The target is hydroxypyruvate isomerase from Puniceispirillum, or possibly one domain of it.

Target sequence: MKAVYIFMASLWLVIMPHHVSASNLDAVTKAQLQTTMITFLEEAADEAGAFGVIERDTGVRVAVFPGAIHPRIIPYGTDYFLCIEMFDAAGKKYEADFLVRNGTNGWMVVDVMMNQRDLLRKAIANSGS

Starting nanobody, numbered sequentially rather than by an antibody scheme: QVQLVESGGGLVQAGGSLRLSCAASGFIFSKSYMYWYRQAPGKEREWVAAIISSGGITRYADSVKGRFTISRDNAKNTVYLQMNSLKPEDTAVYYCNVLGRGGSGSAAQYWGQGTQVTVSA

In silico complex, binder last:
Amino acid sequence: MKAVYIFMASLWLVIMPHHVSASNLDAVTKAQLQTTMITFLEEAADEAGAFGVIERDTGVRVAVFPGAIHPRIIPYGTDYFLCIEMFDAAGKKYEADFLVRNGTNGWMVVDVMMNQRDLLRKAIANSGS
Amino acid sequence: QVQLVESGGGLVQAGGSLRLSCAASGFIFSKSYMYWYRQAPGKEREWVAAIISSGGITRYADSVKGRFTISRDNAKNTVYLQMNSLKPEDTAVYYCNVLGRGGSGSAAQYWGQGTQVTVSA
């Protein structure tokens, strides 16, 4: 048991015994999608490493930074939703959902939904995925 | 191959101090986000501290601000958590986490095995 998590650093596709049927991607594609999301965050980060968001309920700009990547990737038509936890300076958790598309020049982020889990659930339900 | 190994946990009385270490290998250390998380029994994992980029920028959860200090030594590929003025509510397994790039340039997130910190009243 101990050796399993040590040797799974590059094989995060196999670290989840919960086989979520909504994400059946090969290892290379999963890595490309996650790399796309993280690259977007790195390029959008300010010099403090924070990603700025405007909360929909308050209109207040909040500085957040990336945390734990959620392992499930959800198909949405020909696109994919990826989820990552993000945190503000107080440790409050935000859930960010990224819509990633294979465009003409490769994978790219085409939509960002910050703390919009109800909208995500509606989008998934309507796509039949 | 990415590896993260935490050490420095143990039993300490309230008001005491501990220094955690996380030895890292197999990724581009200077371009990574490095974190400490903790998980107490029966609770969700919570973020504790972050050190971003090459170590010039740090962030802390409010519950540890002023008591804990994250730092990194890029020459030793090691991140530290200095924990002072420890309280019983700091009792948890502490995990090192990196969001970074491997040798191929692919971004990924890696977790260590964790180290137990127990603070007695």

All structures and binding changes described here are computational predictions, not measurements.

Is a variant with A50L, L99F and G105N worth synthesizing for tighter binding? No, it is predicted to bind worse, so the starting design remains the reference, the best design so far. In that design, binder A50 in CDR2 rests against target F65. In CDR3, L99 meets target I38, P66 and I69, while G105 grazes target T35. The variant cannot be placed reliably on the target. Larger side chains may crowd the interface, but no single replacement can be blamed.

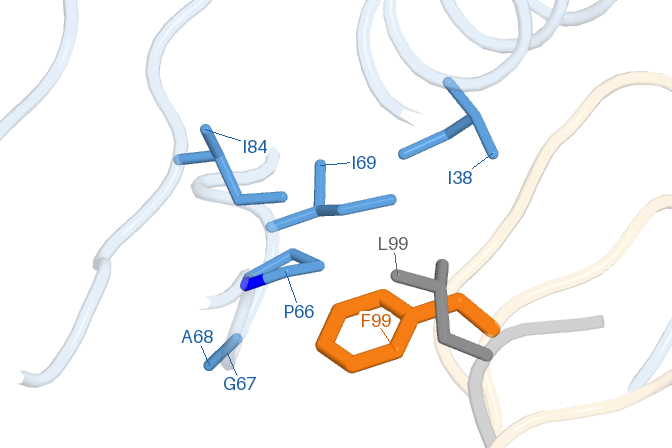
L99F overlaid on the earlier pose, with the old side chain gray, the new one orange, and target residues including I38, P66 and I69 blue. These views use one predicted model apiece and draw its polar contacts as dashes; the discussion ignores those that don't recur across predictions.

Does R59I leave the nanobody binding better or worse? Neither; predicted binding looks about equal, and the reference stays. At this CDR2 position, isoleucine keeps arginine's contact with target F65 and adds target D88 and A89. Hydrogen bonds also appear from binder Y37 to target E85 and from binder K65 to the backbone of target A90, while binder I57 leaves target A48. New contacts need not add up to a gain.

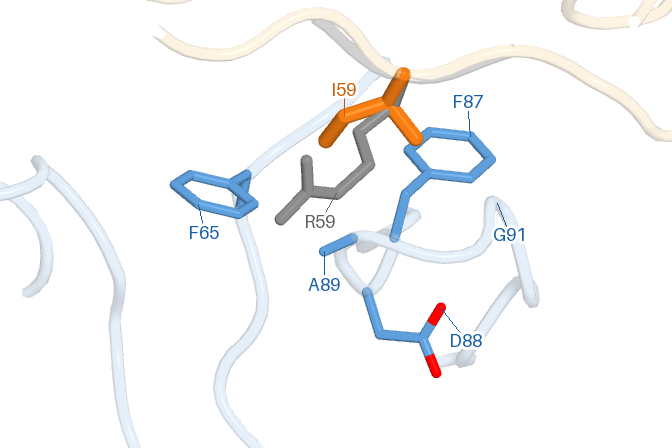
R59I near target F65, D88 and A89, with the old binder overlaid on the new pose.

Would the Y35F variant bind better or worse than the reference? Far worse, by prediction, so it is set aside. Binder Y35 in CDR1 lies against target F65 and P66 and hydrogen-bonds to the P66 backbone. Phenylalanine keeps the ring but lacks the hydroxyl, and no convincing complex emerges. That suggests the hydrogen bond helps anchor the nanobody.

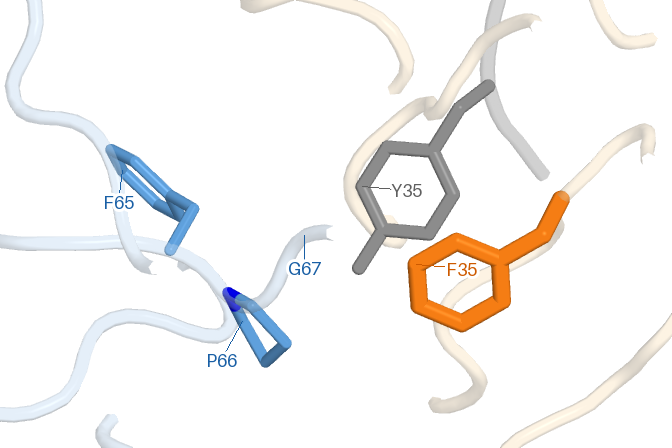
Y35F beside target F65, P66 and G67.

Is M34L likely to harm binding? No, it is predicted to help, and the variant becomes the reference. Neither methionine nor leucine at this CDR1 position makes lasting contact with the target. In the binder's framework, however, Y37 gains a hydrogen bond to target E85, and W111 settles against target A68. The benefit may be indirect, with leucine adjusting the nanobody's internal packing.

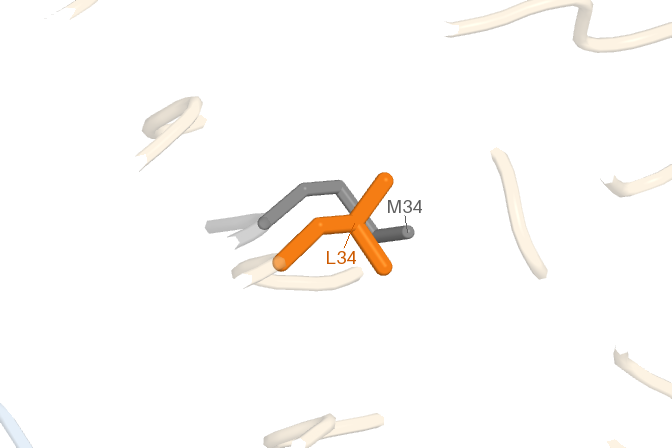
M34L, with no target residue close enough to be drawn.

Would you keep the R101K variant or drop it? Drop it; predicted binding suffers badly. Binder R101 in CDR3 forms a hydrogen bond with target T39 and a salt bridge with target E42, both on a helix. Lysine preserves the charge, yet the variant has no dependable binding geometry. Arginine's longer reach and broad guanidinium group probably let it serve both partners in a way that lysine cannot.

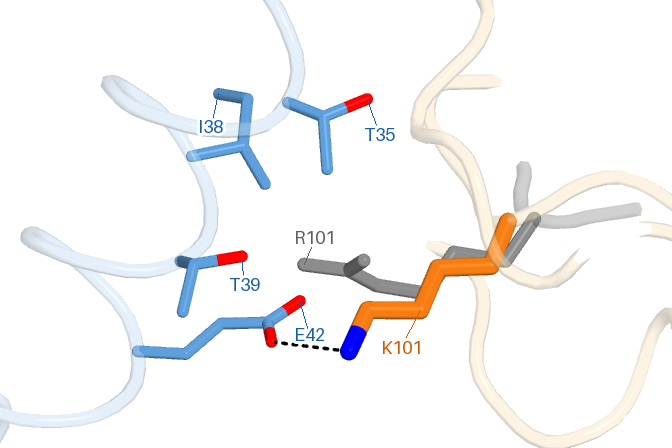
R101K near target T35, I38, T39 and E42.

Is the Y35H variant worth making if the goal is tighter binding? Yes, it is expected to bind better, and H35 joins L34 in the reference. Histidine retains the hydrogen bond to the backbone of target P66 and the contact with target G67, while its packing shifts from target P66 to F65. Binder Y33 also gains contact with target G49 and a hydrogen bond to its backbone. Taken with Y35F, this trial suggests that position 35 needs a hydrogen-bonding ring, and that the smaller one fits better.

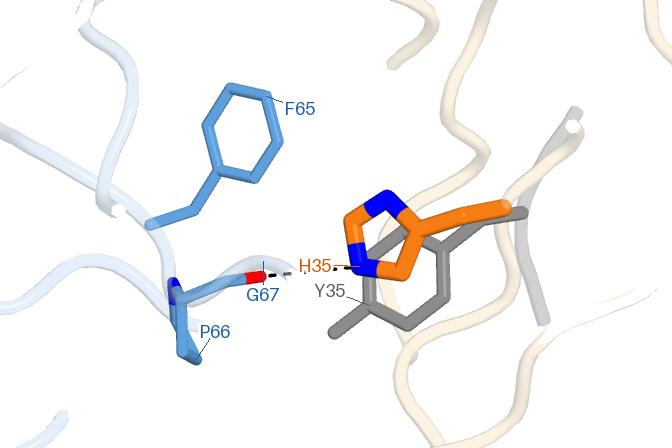
Y35H beside target F65, P66 and G67.

Does L99Y leave binding better or worse than in the reference? Worse, in the model, so leucine stays. Binder L99 sits against target P66 and I69. Tyrosine touches target I38, G67, A68 and I69 and hydrogen-bonds to the G67 backbone, but gives up P66. Meanwhile, binder Y33 loses its hold on target G49, and binder H35 leaves target F65. The larger ring may win its contacts at the expense of CDR1.

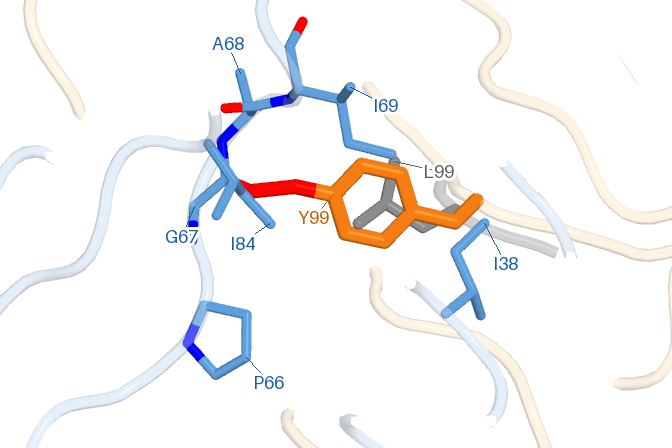
L99Y among target I38, P66, G67, A68 and I69, with the old binder overlaid on the new pose.

Would the S106G variant bind better or worse? It is computed to bind worse than the reference and is not carried forward. Both serine and glycine at this CDR3 position only brush target T35, so the contacts do not explain the result. One possibility is that glycine makes the loop more flexible and costlier to hold in place.

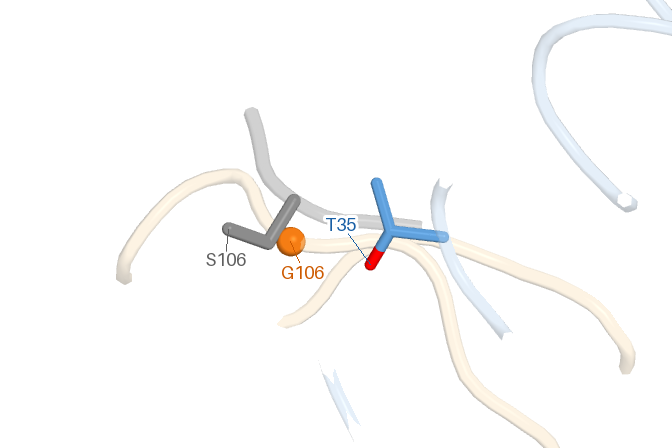
S106G near target T35.

Are K31R, Y33N and L99K together likely to be harmful? Yes, predicted binding falls sharply, and none is kept. In the reference, binder K31 in CDR1 scarcely reaches target E42, binder Y33 engages target G49 and P66, and binder L99 meets target P66 and I69. The variant yields no trustworthy pose. Removing an aromatic ring and putting a charge on a nonpolar patch are both plausible costs, but this trial cannot separate the replacements.

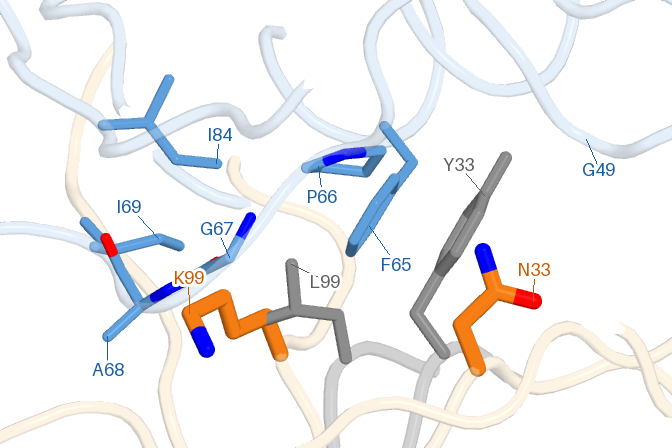
Y33N and L99K overlaid on the earlier pose, near target G49, F65, P66 and I69.

Would you keep or drop a variant with R59I, N97F and G103L? Keep it; predicted binding improves, and all three enter the reference. Binder I59 contacts target F87 and A89, where arginine contacted F65 and A89. In CDR3, F97 covers target G67 and A68, where asparagine only skimmed A68, and position 103 still has no persistent contact. Target F65 trades binder H35, W47 and A50 for Y33 and I57, while H35 reaches target F87. Better nonpolar packing on the target's strands may explain the gain, though this trial alone cannot assign the credit.

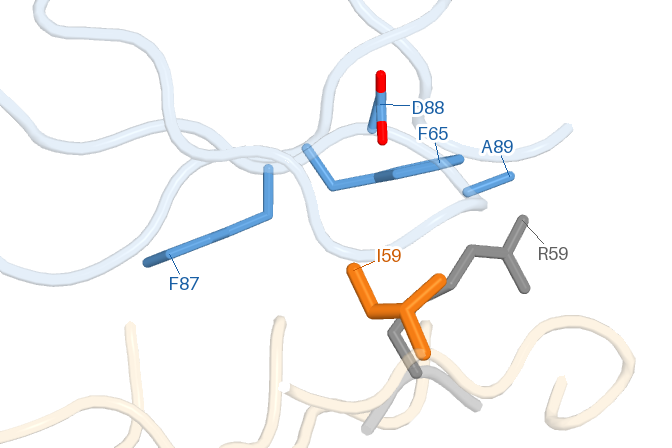
R59I beside target F65, F87, D88 and A89.

Is I57Y worth synthesizing for a tighter binder? No, it is predicted to bind worse, and isoleucine stays. Either side chain at this CDR2 position leans on target F65. Binder I59 adds contacts with target F65 and D88, and binder A107 with target T35, but binder Y37 loses its packing against target A68. The ring finds no new partner and may shift the surrounding fit.

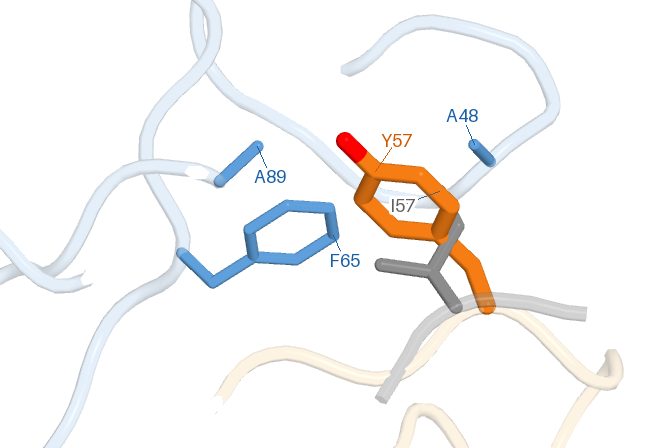
I57Y near target A48, F65 and A89.

Does S106P leave the nanobody binding the target better or worse than the reference? Neither; predicted binding looks about equal, so serine stays. Serine now has no steady contact with the target, and proline only grazes target T35. Since rigid proline is tolerated where glycine is not, loop flexibility may matter more here than contact.

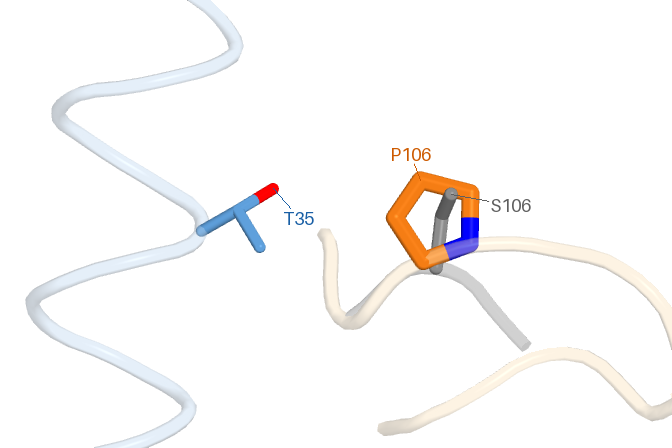
S106P near target T35.

Would a variant with I52R, F97Y and L99R bind better or worse than the reference? Far worse, according to the model, and it is discarded. In CDR2, R52 abandons isoleucine's contact with target F65, touching target A48 and hydrogen-bonding to the backbones of target E47 and A48. Binder Y97 keeps phenylalanine's contacts. Binder R99 keeps leucine's and adds hydrogen bonds to the backbones of target P66 and G67. Despite some gains nearby, binder Y33 loses its bond to target G49 and its packing on target P66, and binder H35 leaves target F87. The new bonds may not repay the cost of stripping water from two charged groups, although no replacement is tested alone.

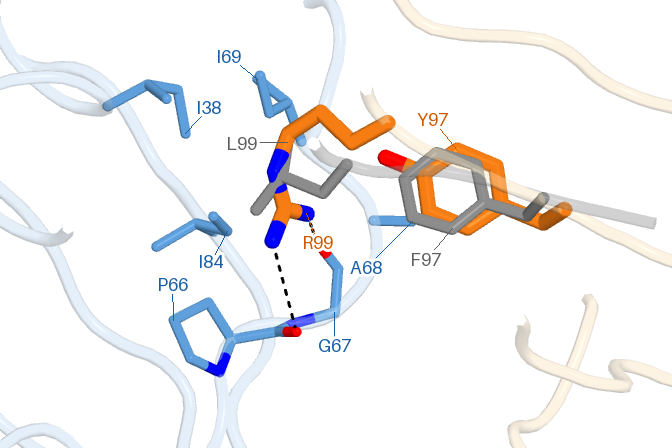
L99R and F97Y near target I38, P66, G67, A68 and I69.

Is the reversal I59R likely to harm binding? Yes, the prediction worsens, so I59 stays. Arginine keeps the contact with target A89 but exchanges target F87 for F65. Binder Y37 loses its packing on target A68, although binder A107 gains target Q34 and T35. This trial isolates a benefit of isoleucine in the current reference. The two residues performed alike in the starting design, so the preference apparently depends on the rest of the binder.

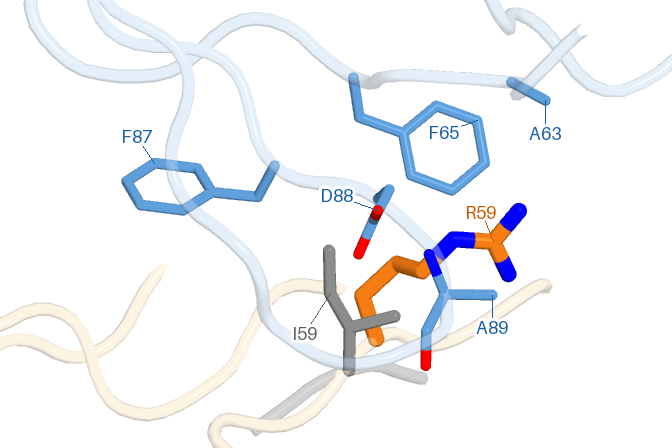
I59R beside target F65, F87 and A89.

Would you keep or drop the combination of I57F, R101H and A107V? Drop it; modelled binding suffers. Binder F57 still meets target F65. In CDR3, V107 retains alanine's backbone hydrogen bond to target T35 and contact with target I38, and adds packing on T35. Binder H101 touches and hydrogen-bonds to target E42, but the salt bridge and the bond to target T39 are gone. Binder Y33, H35 and Y37 also lose some packing. Losing arginine is a reasonable suspect given R101K, but the other replacements may contribute.

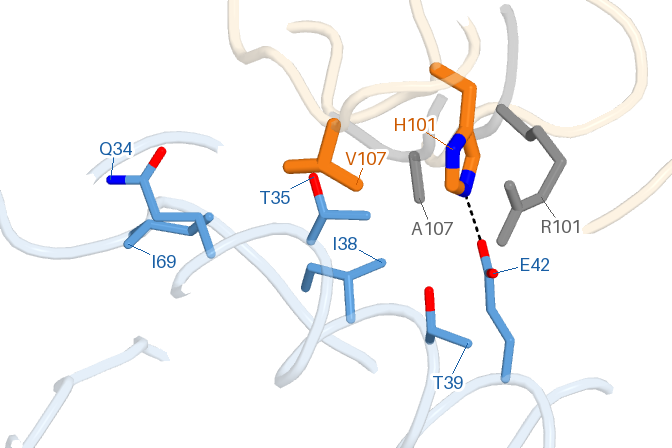
A107V and R101H near target T35, I38, T39 and E42.

Is the A108V variant worth making for tighter binding? No, it is expected to bind worse, and alanine stays. Binder A108 in CDR3 lightly touches target I38, whereas valine finds no lasting partner. Binder A107 gains packing on target T35, and binder H35 loses target F87. The branched side chain may disturb the loop, but the contacts offer no clear explanation.

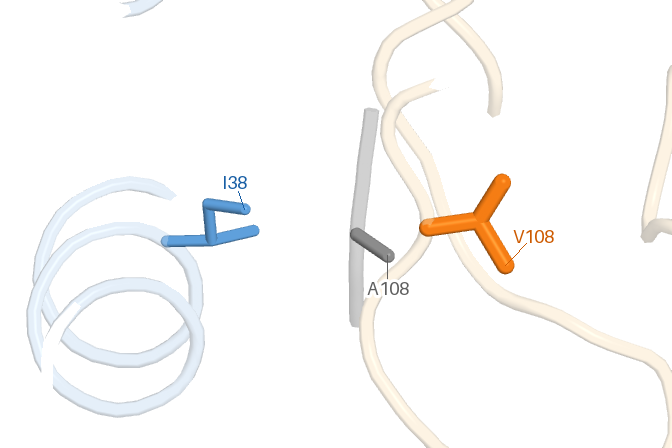
A108V near target I38.

Does I59L leave binding better or worse? Neither; computed binding is about the same, and the reference is unchanged. Binder I59 contacts target F87 and A89, while leucine contacts target F65, F87 and D88. Both are aliphatic and both reach F87, which may be why they are interchangeable here.

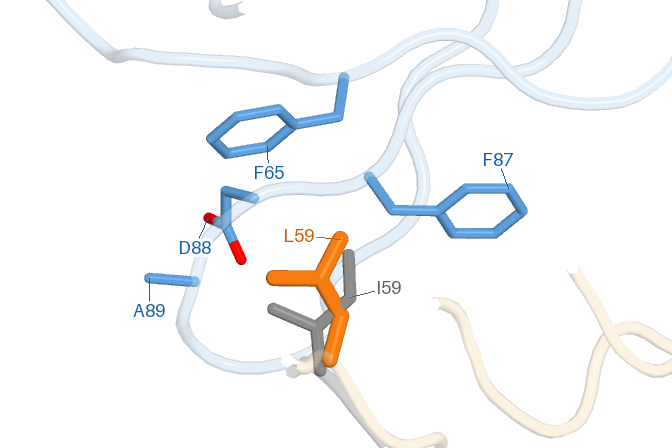
I59L beside target F65, F87, D88 and A89.

The best design overall carries M34L, Y35H, R59I, N97F and G103L. It is predicted to bind far better than the starting nanobody, with a confidently modelled interface.

Final sequence: QVQLVESGGGLVQAGGSLRLSCAASGFIFSKSYLHWYRQAPGKEREWVAAIISSGGITIYADSVKGRFTISRDNAKNTVYLQMNSLKPEDTAVYYCFVLGRGLSGSAAQYWGQGTQVTVSA

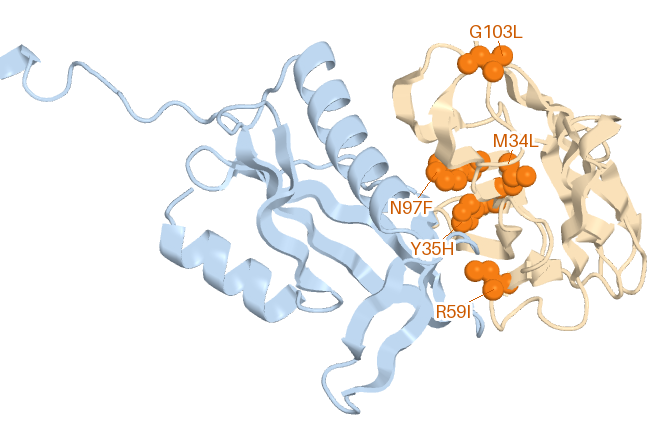
The final complex, with the target pale blue, the binder pale orange, and side chains that differ from the start shown as orange spheres.

The predictions favor a binder that combines backbone hydrogen bonds with nonpolar packing along target F65 to I69. Binder position 35 needs a side chain that can bond to the backbone of target P66, with histidine preferred over tyrosine. Binder Y37 and Q109, never varied, bond to the backbones of target A68 and I69, and binder Y33 to that of target G49. Around these bonds, binder I52 and I57 cover target F65, binder W47 and isoleucine or leucine at 59 meet target F87, and binder L99 fits against target I38, P66 and I69. Binder F97 adds packing, though neither its contribution nor that of L103 is isolated. On the target's helix, the predictions favor arginine at binder 101 for target T39 and E42, with the backbone of binder A107 holding target T35. Behind the interface, they prefer leucine to methionine at binder 34.

The predictions argue against phenylalanine at binder 35, lysine at 101, tyrosine at 57 or 99, glycine at 106 and valine at 108. Positive charges at 52 or 99 also look risky, though they appear only alongside other replacements. Extra hydrogen bonds are no assurance of better predicted binding when the surrounding fit is disturbed.